The target is a transporter substrate-binding domain-containing protein from Pseudomonadota. The site is a mostly helical patch of its surface, where acidic and basic side chains lie around an aromatic ring, and the binder is a helical miniprotein of 83 residues. All the structures and binding outcomes described here come from computation, and none has been measured.

Target sequence: MRIEEPKQITKGQNLSDERIRQAIAPTGRLRCTINYGNPILARLESSGSVGGVSVDIARILAARLEVELELLAWESAGKAVTAVEEGRADVGFFARDPDRGKFIAFTEPYILIEGCYLVRDDSAVTTLQDVDATGIRLTVGKGSAYDLYLTREIKNATIERAPTSPAVVQTFLDSGADVAAGVRQQLEHDAKALGGLRMLPGHFMVIEQAMGIARTHGADAHNYLSSFVEQVKSEGIVGQALARNGIADVSVAPPKP

Starting binder sequence: DDDENFPHMASIRRFMALLAAKLGWDDEDEERLVRYFRRYLRAQVGEENLGDPAALLVVLYQYATAFVPDPDEARALFARFLQ

Predicted structure:
């Protein structure tokens, strides 16, 4: 006959889990902002729900915290950032930016999004540095992150705008422009489909997609979120989310240095 | 926007001016500190306790520690406010 083991249940074994849960999700639900204006990260589905890489990662975070998930969807990054800064949401998925870092503690990135150049095979343009020269005509998607960046940074070349990012390569060809600029995935797809085109090596910009939490949640909340991001990178979860959502040629960010 | 009648606004603005000066932040960021603090205070103490001066002081200190991680510096800022 086995002797019954004494019961030993201590509140200390559950306090660190409950404390972290309350630090990150003080309302009892994890309130995640989702920016569906960035199709790499999220989309608004025909059902009216949101899906995408950000949503997949948010679900895993909520599951690990053992809390219900509340998705707060926005059409723009600016609205999603403001919701976290004001405490209307707990966490979000953002391009890392020093000005946003005033009120938001960021993780290291989980995704890198690369802005690249495409030229004709016979172009004299061979390096990134060749692009910003007098007489060079660049095509970029109107209102894209690449339009905003190149408008600030290009000094000598002339910027021309396609009506949309998917239209960039065709607009570049039709206008007789010298360089097309856009996301690596779109340019590589179009180069393969059309032929006679080549990518310039490297990227002219990199967008670092990270998770963020308002600094008012405290250092323990930020540290947990940072560790969570490193875990989902190392476990292959980010790569699986990219594949599941059909997002190709976007890089899983390297581990924290 | 209708929070112009928010309790203790003179104290809140004075504290956030000191905090913004400590951080080297400009007037736009100082106004963000004021605006975000009002929402933070409401969340911490509830609508019925917004006018409690003891609750205000506790929450002002807590808020400052989110931006000033060295506890000696956060305490010094708070002591200066109380002068």
């Amino acid at each position: 006959m086995r002797i019954e083991e004494p019961k030993q249940i201590t509140k200390g074994q559950n306090l660190s889990d409950e404390r972290i849960r309350q630090a990150i999700a003080p309302t009892g639900r994890l309130r995640c902002t989702i920016n569906y204006g960035n199709p790499i990260l999220a989309r608004l589905e025909s059902s009216g729900s949101v899906g995408g890489v950000s949503v997949d990662i948010a679900r895993i975070l909520a599951a690990r915290l053992e809390v219900e998930l509340e998705l707060l969807a926005w059409e723009s990054a600016g609205k999603a950032v403001t919701a976290v800064e004001e405490g209307r949401a707990d966490v979000g998925f953002f391009a890392r930016d020093p000005d946003r870092g005033k009120f938001i503690a960021f993780t290291e990135p989980y995704i890198l999004i690369e802005g690249c150049y495409l030229v004709r095979d016979d172009s004299a343009v061979t390096t990134l540095q060749d692009v910003d020269a007098t007489g060079i005509r660049l095509t970029v998607g109107k209102g894209s992150a690449y339009d905003l960046y190149l408008t600030r940074e290009i000094k000598n070349a002339t910027i021309e705008r396609a009506p949309t990012s998917p239209a960039v390569v065709q607009t570049f060809l039709d206008s007789g422009a010298d360089v097309a600029a856009g996301v690596r995935q779109q340019l590589e797809h179009d180069a393969k489909a059309l032929g006679g085109l080549r990518m310039l090596p490297g990227h002219f910009m990199v967008i670092e997609q990270a998770m963020g939490i308002a600094r008012t949640h405290g250092a323990d909340a930020h540290n947990y979120l940072s560790s969570f991001v490193e875990q989902v990178k190392s476990e292959g979860i980010v790569g699986q989310a990219l594949a599941r959502n059909g997002i190709a040629d976007v890089s899983v960010a390297p581990p924290k240095p | 926007d209708d929070d112009e009648n928010f309790p203790h606004m003179a104290s809140i603005r004075r504290f956030m001016a000191l905090l913004a000066a400590k951080l080297g932040w400009d007037d736009e960021d100082e106004e963000r500190l004021v605006r975000y603090f009002r929402r933070y205070l409401r969340a911490q103490v509830g609508e019925e306790n917004l006018g409690d001066p003891a609750a205000l002081l506790v929450v002002l200190y807590q808020y400052a520690t989110a931006f000033v991680p060295d506890p000696d510096e956060a305490r010094a800022l708070f002591a200066r406010f109380l002068q």

On the target, the site comprises Glu85, Glu86, Asp99, Lys102, Phe103, Arg215 and Thr216, all in helices, and Arg88 in a loop. The starting binder meets it mainly through its second and third helices. The binder's Trp25, in a loop, lies against the target's Lys102 and Phe103. Along helix 2, Asp29, Arg32, Leu33, Tyr36 and Arg39 face the patch around Phe103 and the two glutamates, while Tyr40 reaches Thr216. From helix 3, Tyr63, Ala66 and Phe67 cover the target's Arg215 and Thr216, and Phe67 also touches Phe103. Each step makes one substitution in the template, meaning the best design up to that point, and is judged against it.

Step 1 changes arginine 75 to glutamate, and the design is predicted to bind better. This position is in the binder's fourth helix, and neither side chain keeps up a contact with the target, so the contacts do not explain the gain. Reversing a charge alters both the local electrostatics of the helix and the net charge of the binder, either of which might matter. Glu75 goes into the template.

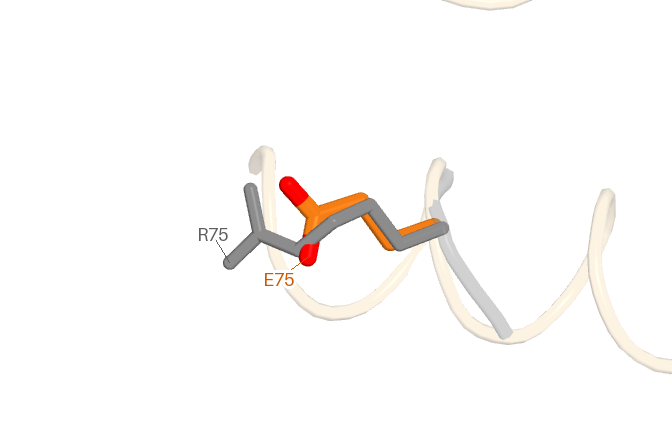
Arginine 75 to glutamate, with the old side chain in gray and the new one in orange; target residues, blue in these close-ups, are too distant to appear here. Here and below, any dashes link polar atoms that lie close in one sampled model; the discussion ignores those that don't recur across predictions.

Step 2 takes proline 53 to glutamate, which also improves predicted binding. The residue lies in the binder's third helix and has no lasting contact with the target before or after. Glutamate restores a backbone amide hydrogen and is often favorable near the start of a helix, where its charge complements the helix dipole. An effect on the binder's own fold is therefore plausible, though unproven. The substitution is carried forward.

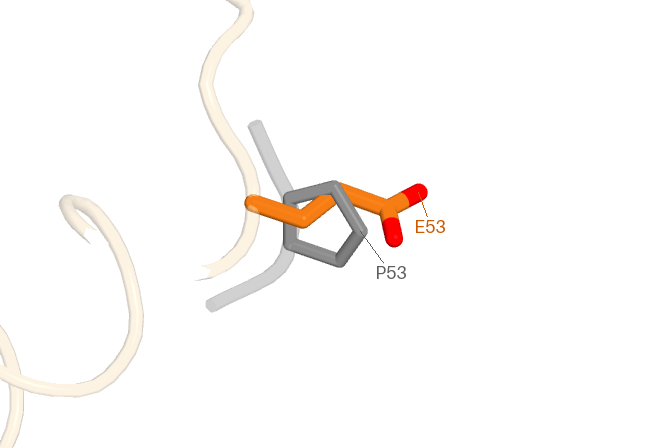
Proline 53 to glutamate, with no target residue near enough to show.

In step 3, glutamate 48 to glutamine leaves predicted binding about the same. Both side chains sit in a binder loop without engaging the target in any sustained way. The exchange removes a negative charge while preserving size and polarity, which suggests that this charge contributes little. The template retains Glu48.

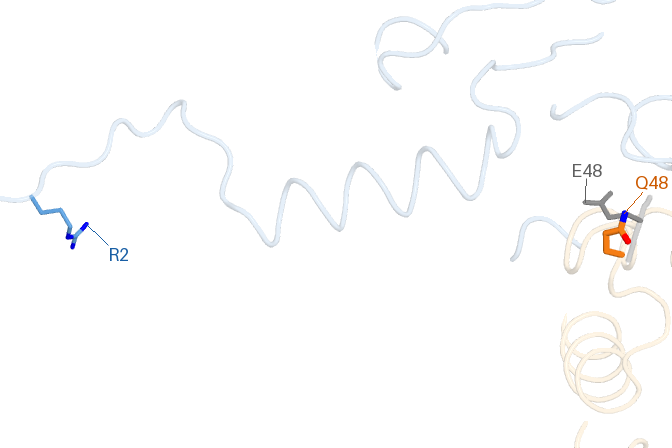
Glutamate 48 to glutamine, shown with the target's Arg2.

With glutamine 44 to aspartate in step 4, the design is predicted to bind far worse. Gln44, in the binder's second helix, has no regular partner on the target, yet the variant can no longer be placed on the target with confidence. No lost contact of Gln44 accounts for that. Aspartate is shorter, charged and much less comfortable within a helix, so it may disturb a helix that supplies much of the interface. Gln44 stays.

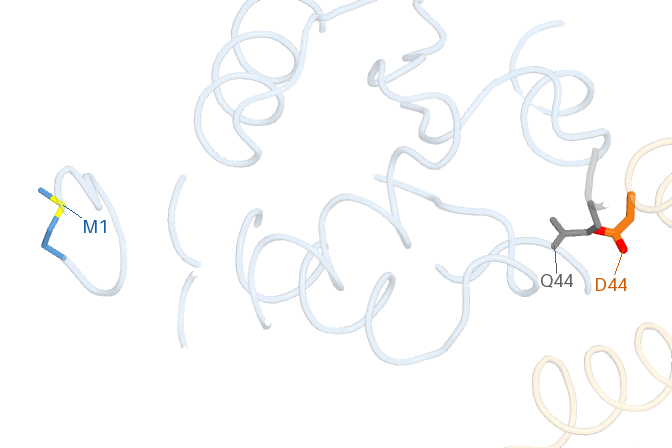
Glutamine 44 to aspartate, shown with the target's Met1.

Step 5 turns leucine 33 to tyrosine, and predicted binding becomes much worse. In the template, this helix 2 leucine rests against the ring of the target's Phe103; with tyrosine, the model finds no reliable arrangement of the complex. Pairing one aromatic ring with another can be favorable, but several binder side chains already gather around Phe103. A larger, stiffer residue with a polar tip probably cannot fit the space that leucine fills. The template keeps Leu33.

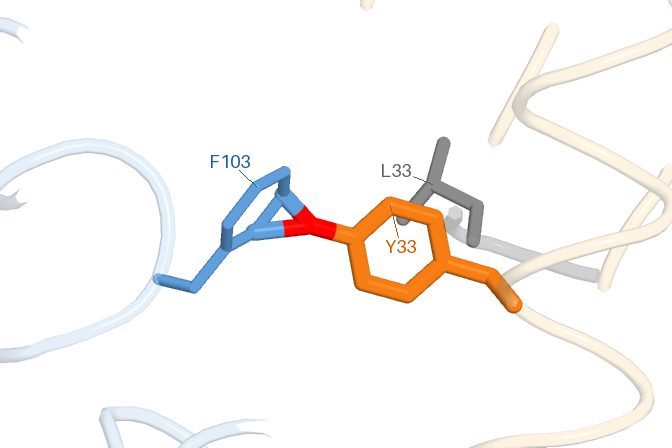
Leucine 33 to tyrosine, beside the target's Phe103.

Step 6 converts alanine 64 to leucine, giving a design predicted to bind far better. Neither residue holds a contact with the target, so the gain has no direct explanation at the interface. Position 64 is in helix 3, however, among the binder's contact residues Tyr63, Ala66 and Phe67. A larger hydrophobic side chain may fill space within the binder and steady the helix that presents them. Leu64 joins Glu53 and Glu75 in the template.

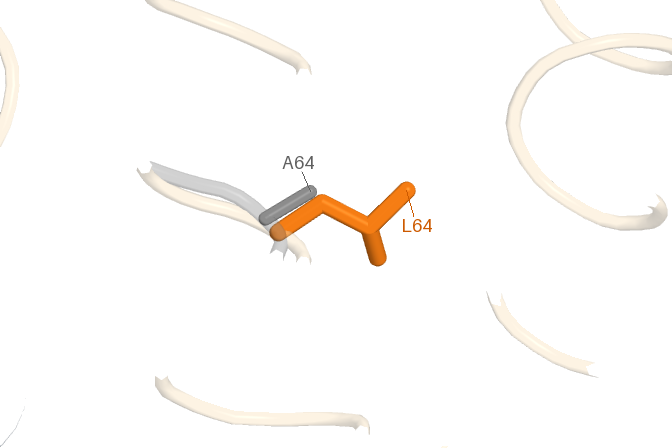
Alanine 64 to leucine, with no target residue within drawing distance.

For step 7, valine 45 to serine, the prediction is worse binding. This helix 2 position forms no persistent contact with the target in either design, leaving the cause uncertain. Serine is smaller and polar, and it may give up hydrophobic packing that valine provides within the binder. The substitution is dropped.

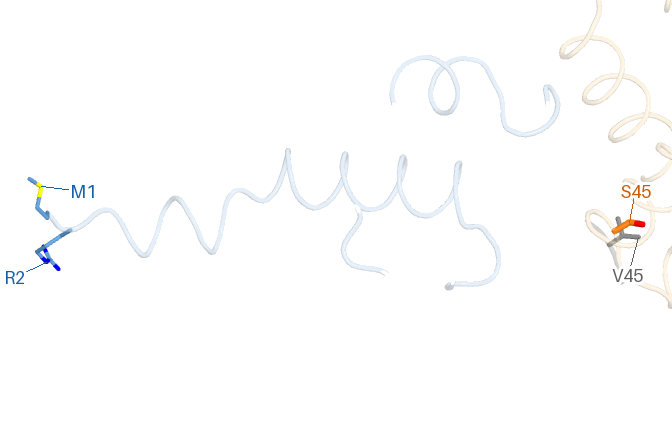
Valine 45 to serine, shown with the target's Met1 and Arg2.

Step 8 changes aspartate 29 to asparagine, and the variant is predicted to bind worse. The binder's Asp29, in helix 2, lies against the target's Lys102 and forms a salt bridge with it, while also sitting close to the like charge of the target's Asp99. Asparagine still touches the lysine, but being neutral it loses both the salt bridge and the potential repulsion. Because the two side chains are so similar in shape, the result suggests that attraction to Lys102 outweighs the cost of being near Asp99. Asp29 remains.

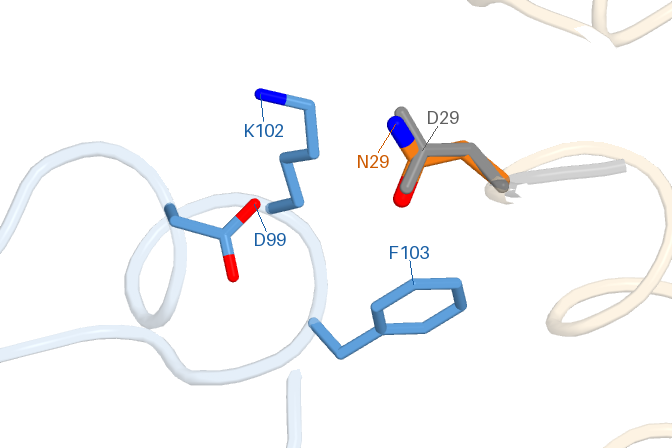
Aspartate 29 to asparagine, with the target's Asp99, Lys102 and Phe103.

Step 9, tyrosine 63 to valine, is predicted to bind far worse. The tyrosine extends from the binder's third helix to lie against the target's Thr216, and with valine in its place the position of the binder becomes uncertain. Valine is hydrophobic but short, and it lacks the broad face of a ring. The likely inference is that this position needs tyrosine's shape, whether to cover Thr216 or to support neighboring binder side chains. Tyr63 is retained.

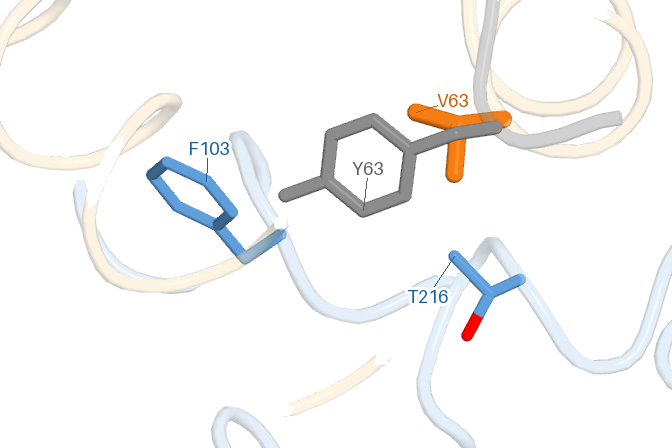
Tyrosine 63 to valine, with the target's Phe103 and Thr216.

In step 10, alanine 66 to methionine makes predicted binding much worse. Ala66, in helix 3, sits against the target's Arg215 and Thr216, and methionine touches the same pair, so the list of partners does not explain the loss. Alanine's single methyl group lets a helix approach a surface closely. A long side chain probably crowds this junction without reaching any new partner. The template keeps alanine.

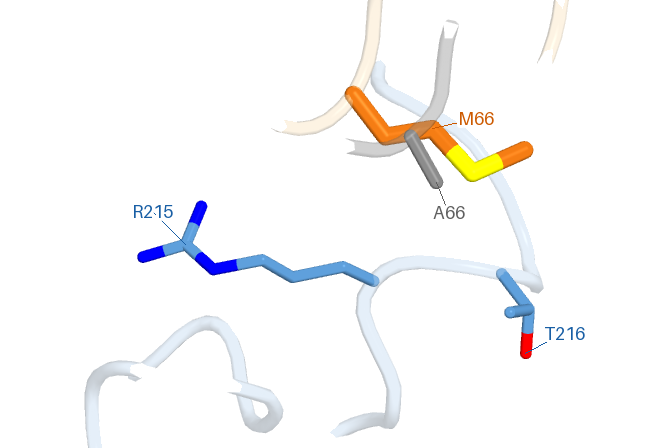
Alanine 66 to methionine, against the target's Arg215 and Thr216.

Step 11 takes asparagine 49 to tyrosine, with essentially no change in predicted binding. The position is in the same binder loop as Glu48, and neither the amide nor the ring settles against the target. The added aromatic surface apparently finds nothing useful to cover. Asn49 stays in the template.

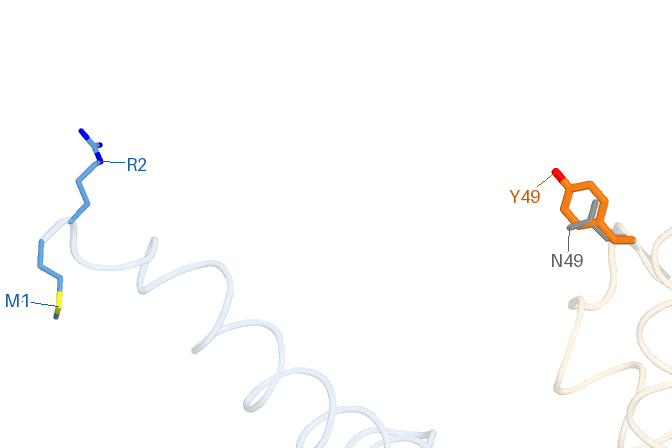
Asparagine 49 to tyrosine, shown with the target's Met1 and Arg2.

With tyrosine 36 to leucine in step 12, the design is predicted to bind worse. Tyr36, in helix 2, touches the target's Glu85, Glu86 and Phe103 and makes a hydrogen bond to Glu85. Leucine stays in contact with all three but cannot make that bond. The binder's Arg35 gains a salt bridge to the target's Glu86 in this variant, which is evidently not enough to compensate. Tyrosine seems suited to this boundary between nonpolar and acidic surface because it offers both a ring and a hydroxyl, though this substitution removes the two together and cannot separate their contributions. Tyr36 is kept.

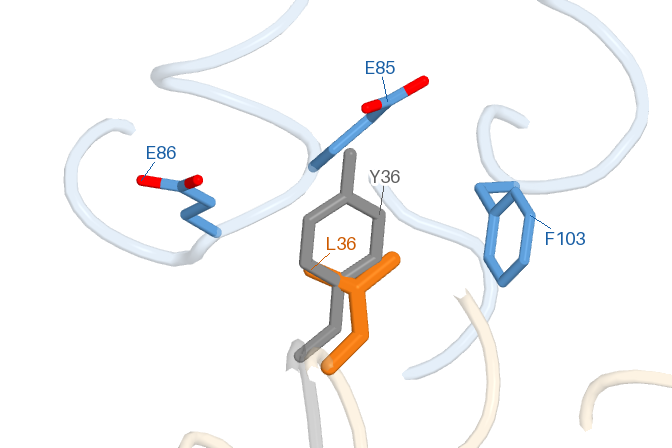
Tyrosine 36 to leucine, with the target's Glu85, Glu86 and Phe103.

Step 13 shortens arginine 39 to alanine, and predicted binding is again worse. In the starting design, this helix 2 arginine hydrogen-bonds to the backbone of the target's Glu86 and lies near the like charge of the target's Arg88. In the current template it simply leans against Glu86, as alanine also does. The contacts therefore give no clear cause, but arginine may help by covering more surface or by placing positive charge near the target's glutamates. Arg39 remains.

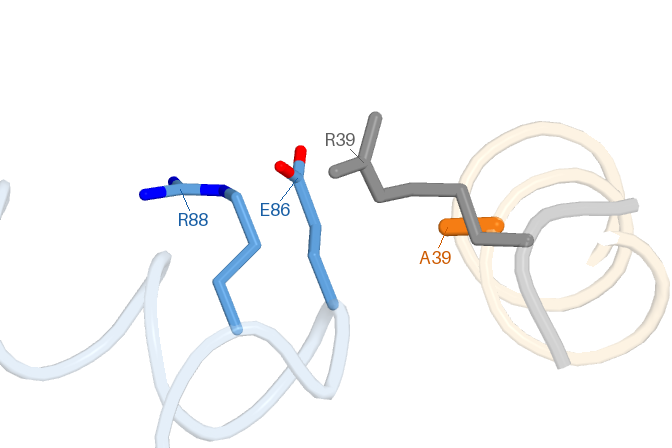
Arginine 39 to alanine, with the target's Glu86 and Arg88.

In step 14, tyrosine 63 to arginine is predicted to bind far worse. Where the template has a ring against the target's Thr216, the variant yields no dependable model of the complex. Arginine has the length that valine lacks, but it is flexible and charged, and it would add positive charge in the neighborhood of the target's Arg215. Taken together, the two variants suggest that neither hydrophobicity nor length alone can stand in for the aromatic side chain. The template keeps Tyr63.

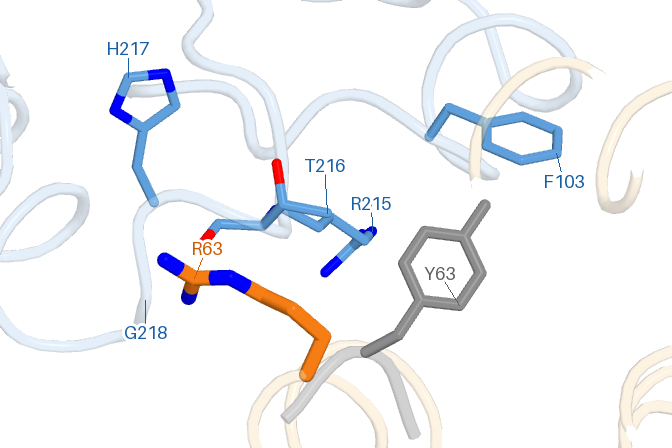
Tyrosine 63 to arginine, with the variant laid onto the template's pose and the target's Phe103, Arg215, Thr216, His217 and Gly218 drawn.

Step 15 changes asparagine 49 to methionine, and predicted binding holds about level. Like asparagine and tyrosine at this loop position, methionine forms no enduring contact with the target. Three quite different side chains give similar results, so the position appears tolerant and uninvolved in recognition. The substitution is not adopted.

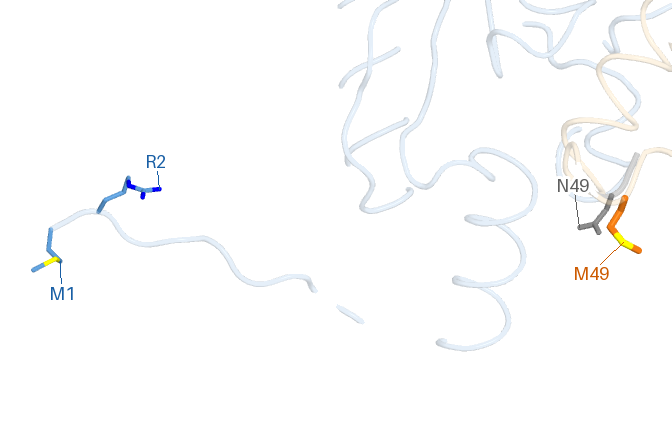
Asparagine 49 to methionine, shown with the target's Met1 and Arg2.

Step 16 turns leucine 33 to valine, and the prediction is far worse binding. Leucine touches the target's Phe103, whereas the valine variant cannot be confidently positioned on the target. Valine is also nonpolar, but it is one carbon shorter and branches next to the backbone, which reduces its reach and suits a helix less well. Since the larger tyrosine also fares badly, the position seems to require a close match in size and shape. Leu33 stays.

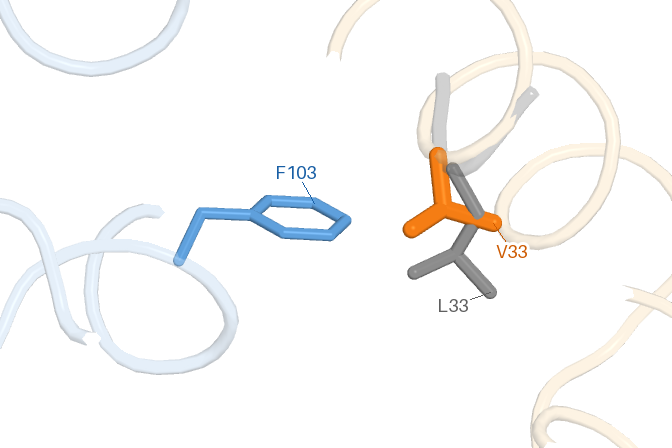
Leucine 33 to valine, beside the target's Phe103.

In step 17, tyrosine 40 to valine gives a design predicted to bind much worse. Tyr40 stretches from helix 2 to the target's Thr216, and valine no longer maintains any contact with the target. The shorter side chain probably cannot span the gap, leaving Thr216 less well covered by the binder. The template retains Tyr40.

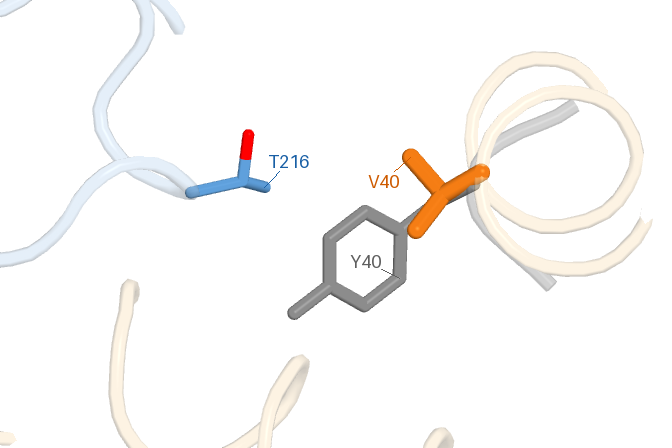
Tyrosine 40 to valine, with the target's Thr216.

The best design overall is the template established in step 6, which combines arginine 75 to glutamate, proline 53 to glutamate and alanine 64 to leucine. It is predicted to bind far better than the starting design, and its interface is modelled with confidence.

Final binder sequence: DDDENFPHMASIRRFMALLAAKLGWDDEDEERLVRYFRRYLRAQVGEENLGDEAALLVVLYQYLTAFVPDPDEAEALFARFLQ

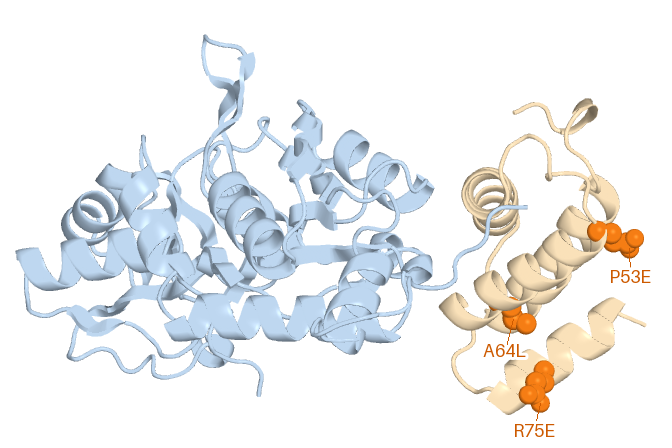
The final complex, with the target in pale blue, the binder in pale orange and the side chains that differ from the start as orange spheres.

The same binder residues form the interface at the end as at the start, with small adjustments such as Arg32 forming salt bridges to both Glu85 and Asp99 of the target. All three retained substitutions lie outside that interface. The predictions favor a leucine at 64 most strongly, along with glutamates at 53 and 75, perhaps because these support the binder's fold. Positions without target contacts still call for care: the loop tolerates the changes tried at 48 and 49, but aspartate at 44 and serine at 45 are both disfavored.

At the interface, the predictions favor a closely fitted nonpolar surface bordered by complementary polar groups. The target's Phe103 is best served by leucine at binder position 33, with both tyrosine and valine to be avoided. Trp25, Arg32 and Phe67 also surround that ring, although no step tests them. Around the target's Thr216 and Arg215, the preference is for tyrosines at 40 and 63 and a small alanine at 66. On the polar border, it is for a negative charge at 29 to pair with Lys102, a tyrosine at 36 to hydrogen-bond with Glu85, and an arginine at 39 beside Glu86. The changes to avoid are trading the interface tyrosines for nonaromatic side chains, adding bulk at 66, and removing the charged side chains at 29 and 39.